# Mutating a nanobody against a phage envelope protein

The target was a phage envelope protein from the Chryseobacterium group, possibly a single domain of it, and the binder was a 119-residue nanobody.

Target sequence: MKFTSEQIHEAQTESGNIFPVLIRQLKLLGVVNFITFVTDGHTDYFDDEKESITSEATHDLLISENTNAEKFLERLKLHQNGGTNFQTFCQDCAENGIDCWIVDLQKMTCTYYDKSGKEILVEKIPTVPL

Starting nanobody: QVKLQESGGGLVQPGESLTLSCAVSVRISDNFRMGWYRQAPGKQREMVASIFSTGTERYLDSVKGRFTVSRDNTKNTVKLQMNSLKPEDTAIYYCNALVKEDDGLSQYWGQGTQVTVSS

Backbone model:
Amino acid sequence: MKFTSEQIHEAQTESGNIFPVLIRQLKLLGVVNFITFVTDGHTDYFDDEKESITSEATHDLLISENTNAEKFLERLKLHQNGGTNFQTFCQDCAENGIDCWIVDLQKMTCTYYDKSGKEILVEKIPTVPL
Amino acid sequence: QVKLQESGGGLVQPGESLTLSCAVSVRISDNFRMGWYRQAPGKQREMVASIFSTGTERYLDSVKGRFTVSRDNTKNTVKLQMNSLKPEDTAIYYCNALVKEDDGLSQYWGQGTQVTVSS
Repeated sequence: MKFTSEQIHEAQTESGNIFPVLIRQLKLLGVVNFITFVTDGHTDYFDDEKESITSEATHDLLISENTNAEKFLERLKLHQNGGTNFQTFCQDCAENGIDCWIVDLQKMTCTYYDKSGKEILVEKIPTVPL
Repeated sequence: QVKLQESGGGLVQPGESLTLSCAVSVRISDNFRMGWYRQAPGKQREMVASIFSTGTERYLDSVKGRFTVSRDNTKNTVKLQMNSLKPEDTAIYYCNALVKEDDGLSQYWGQGTQVTVSS
């Protein structure tokens, strides 16, 4: 295993909820992708040998059977601009039928899925050299 | 390839119990969400119960309090304990896995096991 739960927690703390900083820290630890489930807010972090660390559940949400991709996109843009916190974003996902998302740190993509595993949105995560 | 094999279905009287079991052909790991779906004749397949790697459980409202889902990753099994069975629970029950793979999510289904609760 390339990393521990403690190292993941420290990366989250040190990033100060700034996504580009978190991504950099996770890549340095050897995380190659992760999936977050909206239902309970947990994240599974994977290394290049498919071993994983699972974070704790933080909430308990019901995922809508009805996907509303247009409304989801509006809420996603608001979240990405700092207008909502994680809990509110998960609520927005749940209400609009989004069950999970996968961040692929090798391809630098984030993909959002409904309850059946259907892709609803794929977006490129900007690489930001500063 | 993940293969799922259900067992434990049968014919029972109202109020009786059954335990369904699902054997998984590979080690169940944190990238698996396991669950049970059912389909009655002429109806759409519906989620009955699911269980996440965290132990979070989800239930269809009509079975809540009567059914219990569990998973044993070391034995590669998922179970559905069905208590206080009603004629309305008559259906084919399917084991389901949602699995995170390198290129996204994949769903896997068992062949199903018949549960019949006589009226």

All structures and binding effects here are model predictions, and experiments might show something different. Residues are numbered sequentially along each chain, not by an antibody scheme.

The starting design lay against the target's strands and neighbouring loops, using all three binding loops, or CDRs. In CDR1, Arg33 formed a salt bridge with target Asp99. CDR2 set Phe52 against target Phe37, Thr39 and His42, while its Thr54 and Thr56 hydrogen-bonded to target Asp40. In CDR3, Lys100 and Leu105 met a largely hydrophobic surface around target Ile102, and Asp102 paired with target Lys50.

Each step mutated the nanobody and compared the result with the parent sequence, the best design up to that point.

## Step 1: Leucine in place of Ser53

Ser53, in CDR2, only grazed target His42, Asp44 and Thr54. With leucine there, predicted binding was essentially unchanged, and the parent sequence stayed. Leucine also made only marginal contact, so it probably buried little new surface.

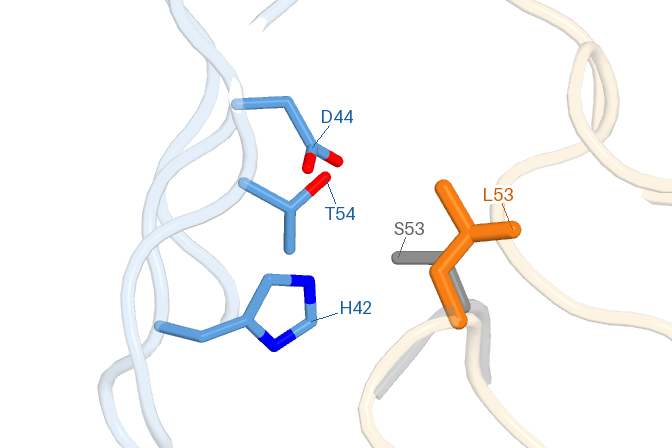
Leucine in place of Ser53 beside target His42, Asp44 and Thr54, with the old side chain gray, the new one orange and target residues blue. Each close-up shows one of several predicted models, with close polar atoms joined by dashes; the description keeps to bonds found in a majority of the models.

## Step 2: Lysine in place of Asp30, threonine in place of Gln107

Asp30, in CDR1, hydrogen-bonded to target Ser52 and Thr54 but lay near the like-charged target Asp44. Gln107, in CDR3, brushed target Ser116. The pair made no real predicted difference and was set aside. Lys30 gave up the hydrogen bonds along with the charge conflict, while Thr107 bonded to the backbone of target Ser116, so these effects may have cancelled.

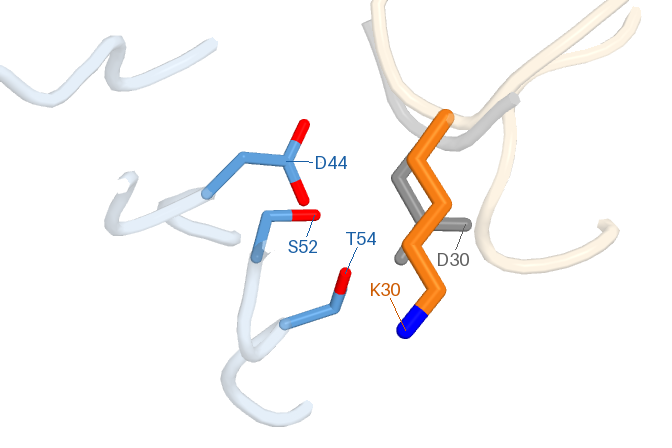
Lysine in place of Asp30, with target Asp44, Ser52 and Thr54.

## Step 3: Tyrosine in place of Phe52

The ring of Phe52 rested on target Phe37, Thr39 and His42. Tyrosine brought a large predicted gain, and this variant became the parent sequence.

The ring kept the same partners, but its neighbours changed. Binder Ser53 now hydrogen-bonded to target Asp44, and binder Arg58 traded packing on target Thr39 and Leu62 for hydrogen bonds to Thr39. Tyrosine preserves aromatic packing while adding a polar hydroxyl, which may have settled CDR2 better on this partly polar patch.

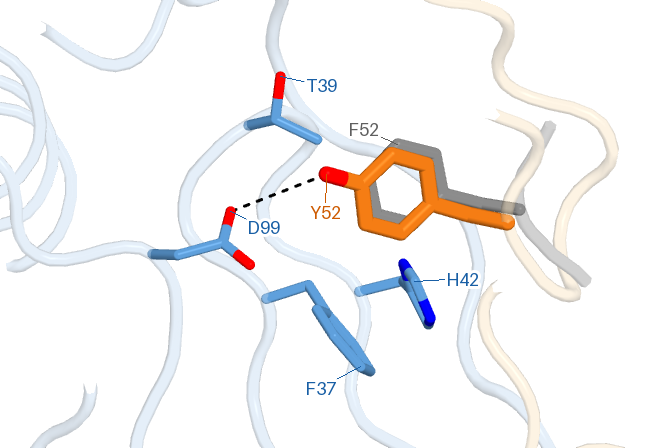
Tyrosine in place of Phe52, among target Phe37, Thr39, His42 and Asp99.

## Step 4: Leucine in place of Tyr52, arginine in place of Leu105

Tyr52 covered the patch around target Phe37, and Leu105 lay against target Ile102 and Tyr113. This variant was expected to be a much weaker binder and was dropped. It could not be placed reliably on the target. Losing the ring or putting a charge against hydrophobic residues could each have been responsible.

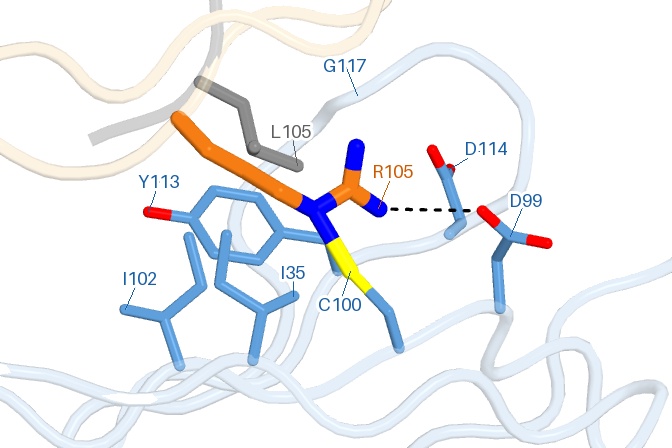
Arginine in place of Leu105, with target residues including Ile35, Ile102 and Tyr113.

## Step 5: Histidine in place of Asp30, methionine in place of Asn31

Asp30 still bonded to target Ser52 and Thr54, and Asn31 leaned on target Phe46. A predicted loss followed, so neither mutation was kept. His30 only skimmed target Lys50 and Glu51, Met31 found no stable partner, and binder Lys100 lost its hydrogen bond to target Asn33. The bulkier pair may have shifted the fit beyond CDR1.

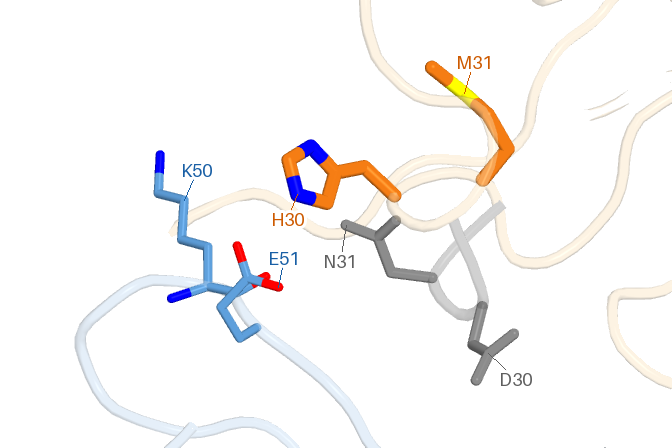
Histidine and methionine in place of Asp30 and Asn31 near target Lys50 and Glu51, with the old binder laid onto the new pose.

## Step 6: Asparagine in place of Thr56

Thr56 both hydrogen-bonded to and nestled against target Asp40. The predicted loss was large, and threonine stayed. Asparagine kept the bond without the packing, while binder Ser53 lost a bond to target His42 and binder Arg58 lost one to the backbone of target Thr39. Threonine's compact, branched shape may help position the loop.

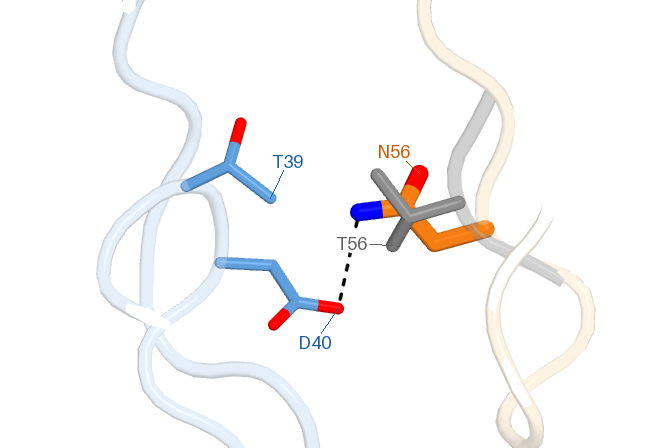
Asparagine in place of Thr56, next to target Thr39 and Asp40.

## Step 7: Aspartate in place of Thr54

The binder's Thr54 hydrogen-bonded to target Asp40 and lay against target His42. Aspartate was expected to make a far weaker binder and was rejected. No dependable binding arrangement emerged, plausibly because the new negative charge would repel target Asp40.

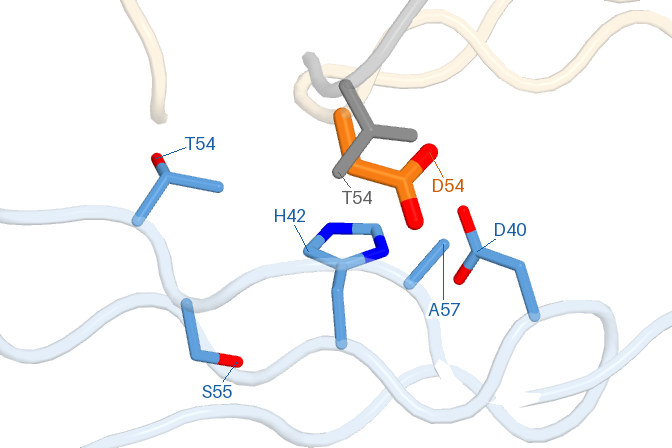
Aspartate in place of binder Thr54 near target Asp40 and His42, with the variant laid onto the earlier design's pose.

## Step 8: Leucine in place of both Phe32 and Ser53

Phe32, in CDR1, had no lasting target contact, while Ser53 hydrogen-bonded to target His42 and Asp44. Together the mutations gave a predicted gain, and both entered the parent sequence.

Leu32 settled against target Ile35 and Phe37, and binder Leu98 also reached target Phe37. Leu53 gave up serine's bonds and made little contact. The added hydrophobic packing is a plausible explanation, but Leu32 was never tried alone, and the neutral result for Leu53 in step 1 came from a different parent sequence.

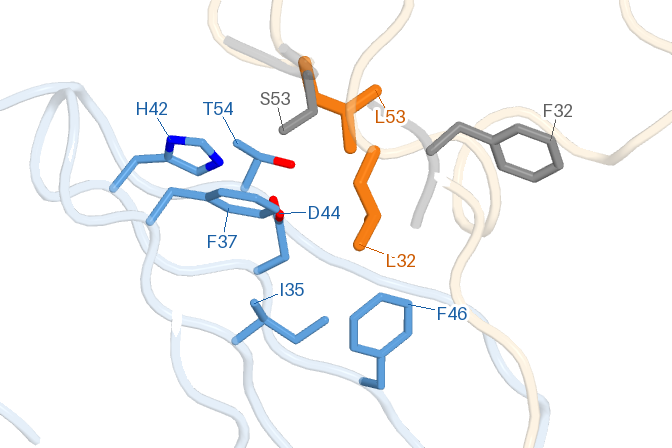
Leucines in place of Phe32 and Ser53, with target residues including Ile35, Phe37, His42 and Asp44.

## Step 9: Asparagine in place of both Gly104 and Leu105

Gly104 just reached target Tyr113, and Leu105 now sat among target Ile35, Ile102, Tyr113 and Gly117. The outcome was a large predicted loss, leaving the parent sequence as it was. The variant's position on the target was uncertain. A polar amide is probably a poor substitute for leucine here, and replacing glycine may also have strained CDR3.

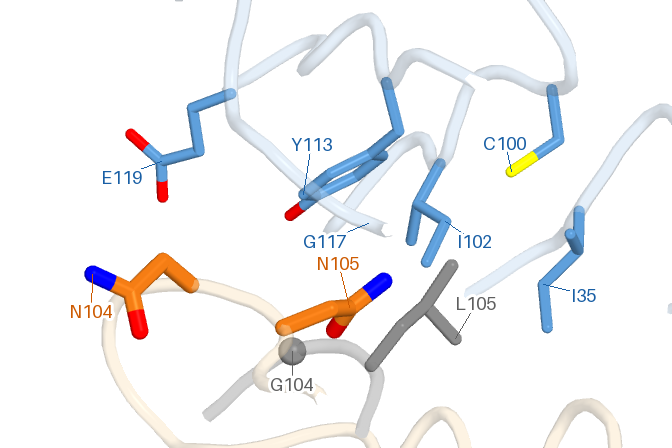
Asparagines in place of Gly104 and Leu105, with target residues including Ile35, Ile102, Tyr113 and Gly117.

## Step 10: Histidine in place of Arg58

Arg58 hydrogen-bonded to the side chain and backbone of target Thr39 and formed a salt bridge with target Asp60. The histidine variant was expected to be a weaker binder and was not kept. His58 still bonded to target Thr39, touched target Leu62 and bonded to the backbone of target Leu61, but the salt bridge was gone. Shorter and mostly uncharged, histidine probably could not replace that pairing.

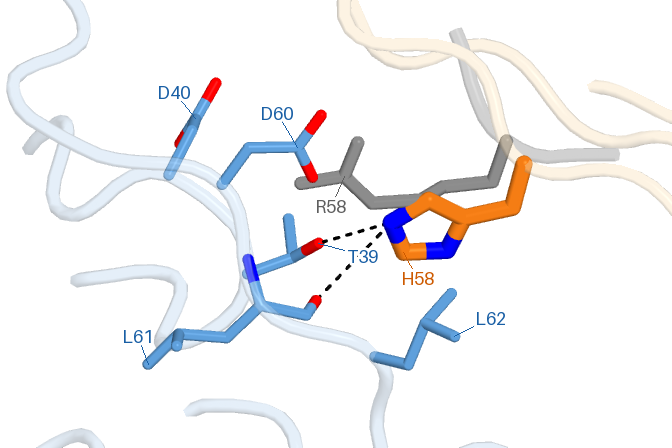
Histidine in place of Arg58, with target Thr39, Asp40, Asp60, Leu61 and Leu62.

## Step 11: Arginine in place of Lys100, lysine in place of Leu105

Lys100 hydrogen-bonded to target Asn33 and lay along it and target Phe46, while Leu105 occupied its hydrophobic patch. A large predicted loss ruled out the pair. With no trustworthy complex to inspect, a charge at position 105 is one suspect, though arginine's broader tip may also have fitted poorly.

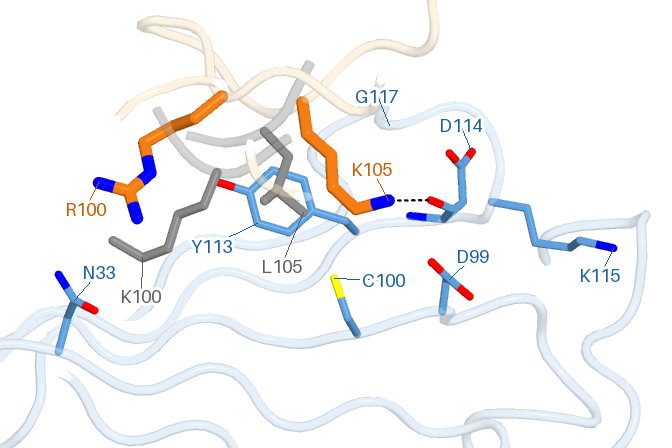
Arginine and lysine in place of Lys100 and Leu105, with target residues including Asn33, Asp99 and Tyr113.

## Step 12: Asparagine in place of Thr56, with Leu32 and Leu53 present

In this parent sequence, Thr56 retained its bond and close fit to target Asp40. Asparagine was again expected to make a much weaker binder and was discarded. This time it hardly met target Asp40, and binder Thr54 and Arg58 lost their bonds to target Asp40 and the Thr39 backbone, respectively. The disturbance seemed to spread along CDR2.

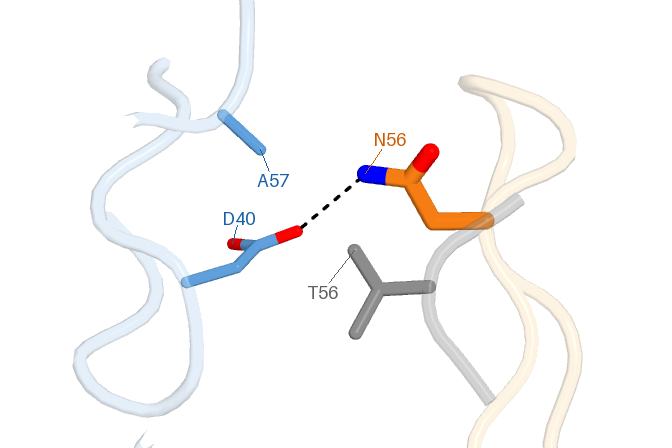
Asparagine in place of Thr56, beside target Asp40 and Ala57.

## Step 13: Glycine in place of Thr54

Binder Thr54 still engaged target Asp40 and His42. Removing its side chain left predicted binding about level, and the parent sequence was retained. Glycine lost both interactions, while binder Arg27 gained a bond to the backbone of target Glu49. This suggests that the trouble in step 7 came from adding aspartate more than from losing threonine.

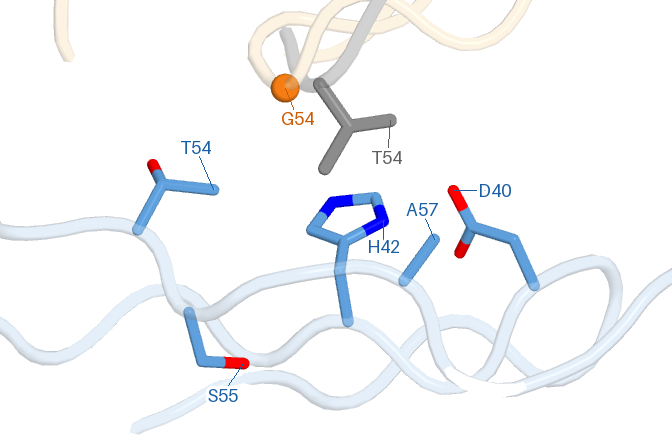
Glycine in place of binder Thr54, with target residues including Asp40, His42 and Thr54.

## Step 14: Tyrosine in place of Ser29, valine in place of Gly104

Ser29 had no consistent target partner, and Gly104 lightly touched target Tyr113. The pair produced a large predicted loss and went no further. Neither new side chain engaged the target steadily. Binder Leu105 lost contact with target Gly117, and binder Asp103 approached both target Lys107 and the like-charged target Asp104. Valine may have distorted CDR3, but the contacts do not settle the cause.

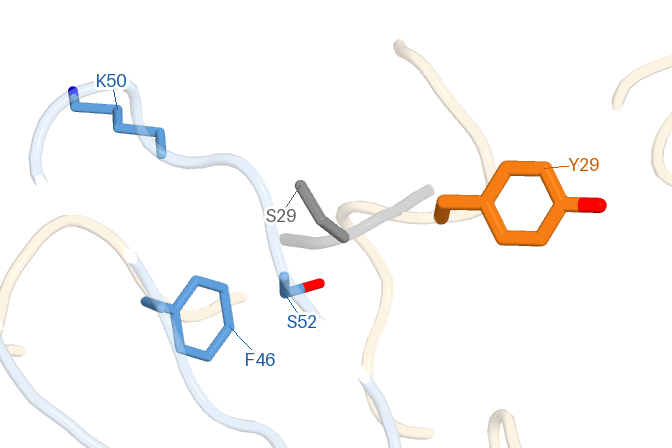
Tyrosine in place of Ser29, near target Phe46, Lys50 and Ser52.

## Step 15: Serine in place of Asp30, threonine in place of Glu57

By now Asp30 had no steady contact with the target, and neither did Glu57 in CDR2. The variant was expected to be a stronger binder and became the parent sequence. Neither replacement made a lasting contact, so contacts do not explain the gain. Removing negative charge near an acidic surface may have helped.

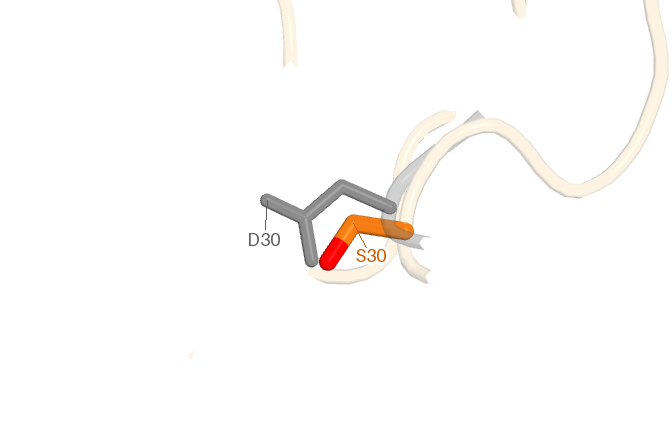
Serine in place of Asp30, with no target residue close enough to be drawn.

## Step 16: Tryptophan in place of Lys100, serine in place of Gln107

Lys100 bonded to target Asn33 and touched target Phe46. Gln107 now rested on target Ser116 and bonded to its backbone. The predicted loss was large, and both original residues stayed.

Trp100 spread across target Asn33, Ile35, Phe46, Lys50 and Ile102, yet both hydrogen bonds disappeared, and binder Leu105 lost target Ile35 and Gly117. A large ring can touch more surface while crowding its neighbours, which may have happened here, although Ser107's poorer reach could also have contributed.

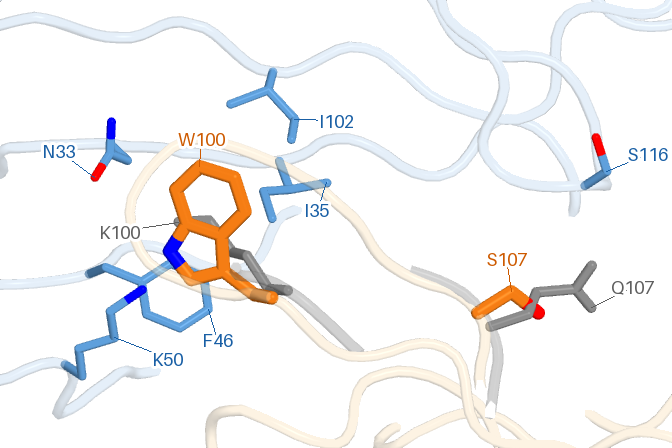
Tryptophan and serine in place of Lys100 and Gln107, with target residues including Asn33, Phe46 and Ser116.

## Step 17: Asparagine in place of Thr56, proline in place of Leu105

Thr56 held target Asp40, and Leu105 spanned target Ile35, Ile102, Tyr113 and Gly117. This combination was expected to be a far weaker binder and was dropped. Asn56 kept only the hydrogen bond, and proline no longer reached either target isoleucine. Since Asn56 alone had caused large predicted losses, proline's share is unclear.

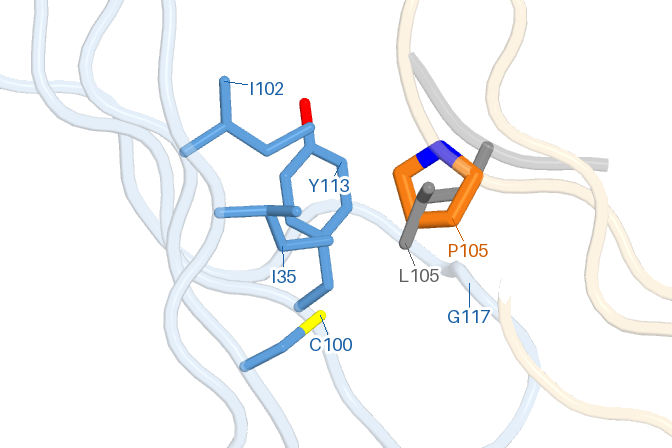
Proline in place of Leu105, with target Ile35, Cys100, Ile102, Tyr113 and Gly117.

## Step 18: Asparagine in place of Thr56, histidine in place of Arg58

Thr56 engaged target Asp40, while Arg58 linked target Thr39 and Asp60. Replacing both gave a large predicted loss, so the parent sequence stood. His58 bonded to target Thr39 but lost its backbone and the salt bridge. Asn56 here kept both bond and packing at target Asp40. Each mutation had been unfavorable alone, and lost Arg58 interactions or altered loop shape may explain the result.

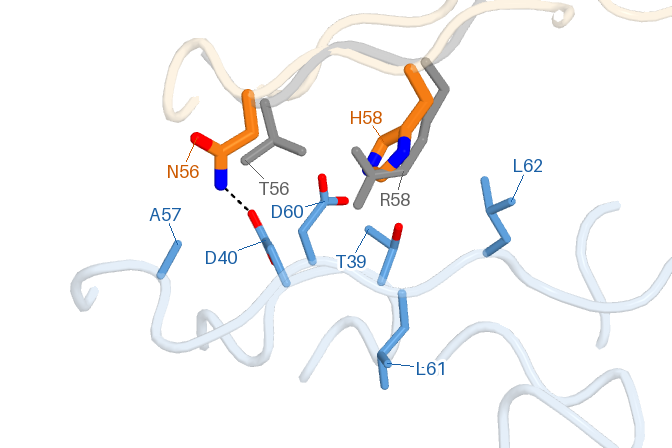
Asparagine and histidine in place of Thr56 and Arg58, with target residues including Thr39, Asp40 and Asp60.

## The final design

The best design came from step 15 and carried Ser30, Leu32, Tyr52, Leu53 and Thr57. It was expected to be a much stronger binder than the starting nanobody, and its interface was modelled with confidence.

Final nanobody: QVKLQESGGGLVQPGESLTLSCAVSVRISSNLRMGWYRQAPGKQREMVASIYLTGTTRYLDSVKGRFTVSRDNTKNTVKLQMNSLKPEDTAIYYCNALVKEDDGLSQYWGQGTQVTVSS

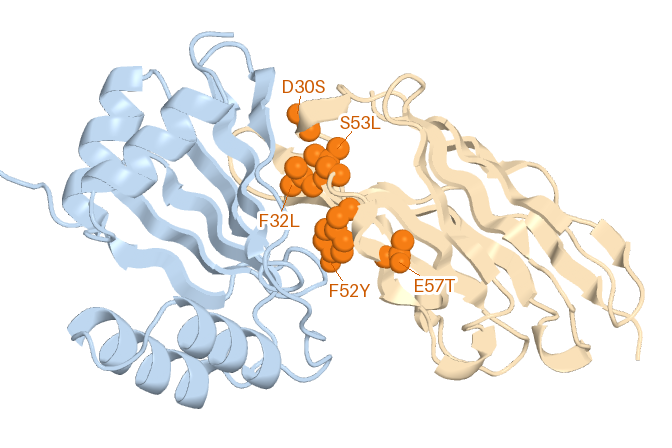
The whole final complex, with the target pale blue, the binder pale orange and side chains that differ from the start as orange spheres.

## What this target wants from a binder

The predictions favor hydrophobic coverage of target Ile35, Phe37 and Ile102, bordered by polar contacts. On the binder, that means tyrosine at 52 against target Phe37, Thr39 and His42, with leucines at 32, 98 and 105. The evidence for positions 32 and 105 came only from paired mutations, and 98 was never varied.

In CDR2, they favor threonine at 56 beside target Asp40 and a long, positive arginine at 58 reaching target Thr39 and Asp60. Position 54 tolerated threonine or glycine. Binder Lys100 and Gln107 supplied hydrogen bonds to target Asn33 and Ser116. Binder Arg27, Arg33, Asp102 and Asp103 formed salt bridges with target Glu51, Asp99, Lys50 and Lys107, respectively, though none was tested by mutation.

The predictions argue against aspartate at 54, asparagine at 56 and histidine at 58. More tentatively, they favor small neutral residues at 30 and 57, keeping glycine at 104, and avoiding larger side chains at 100 and charged, polar or proline residues at 105.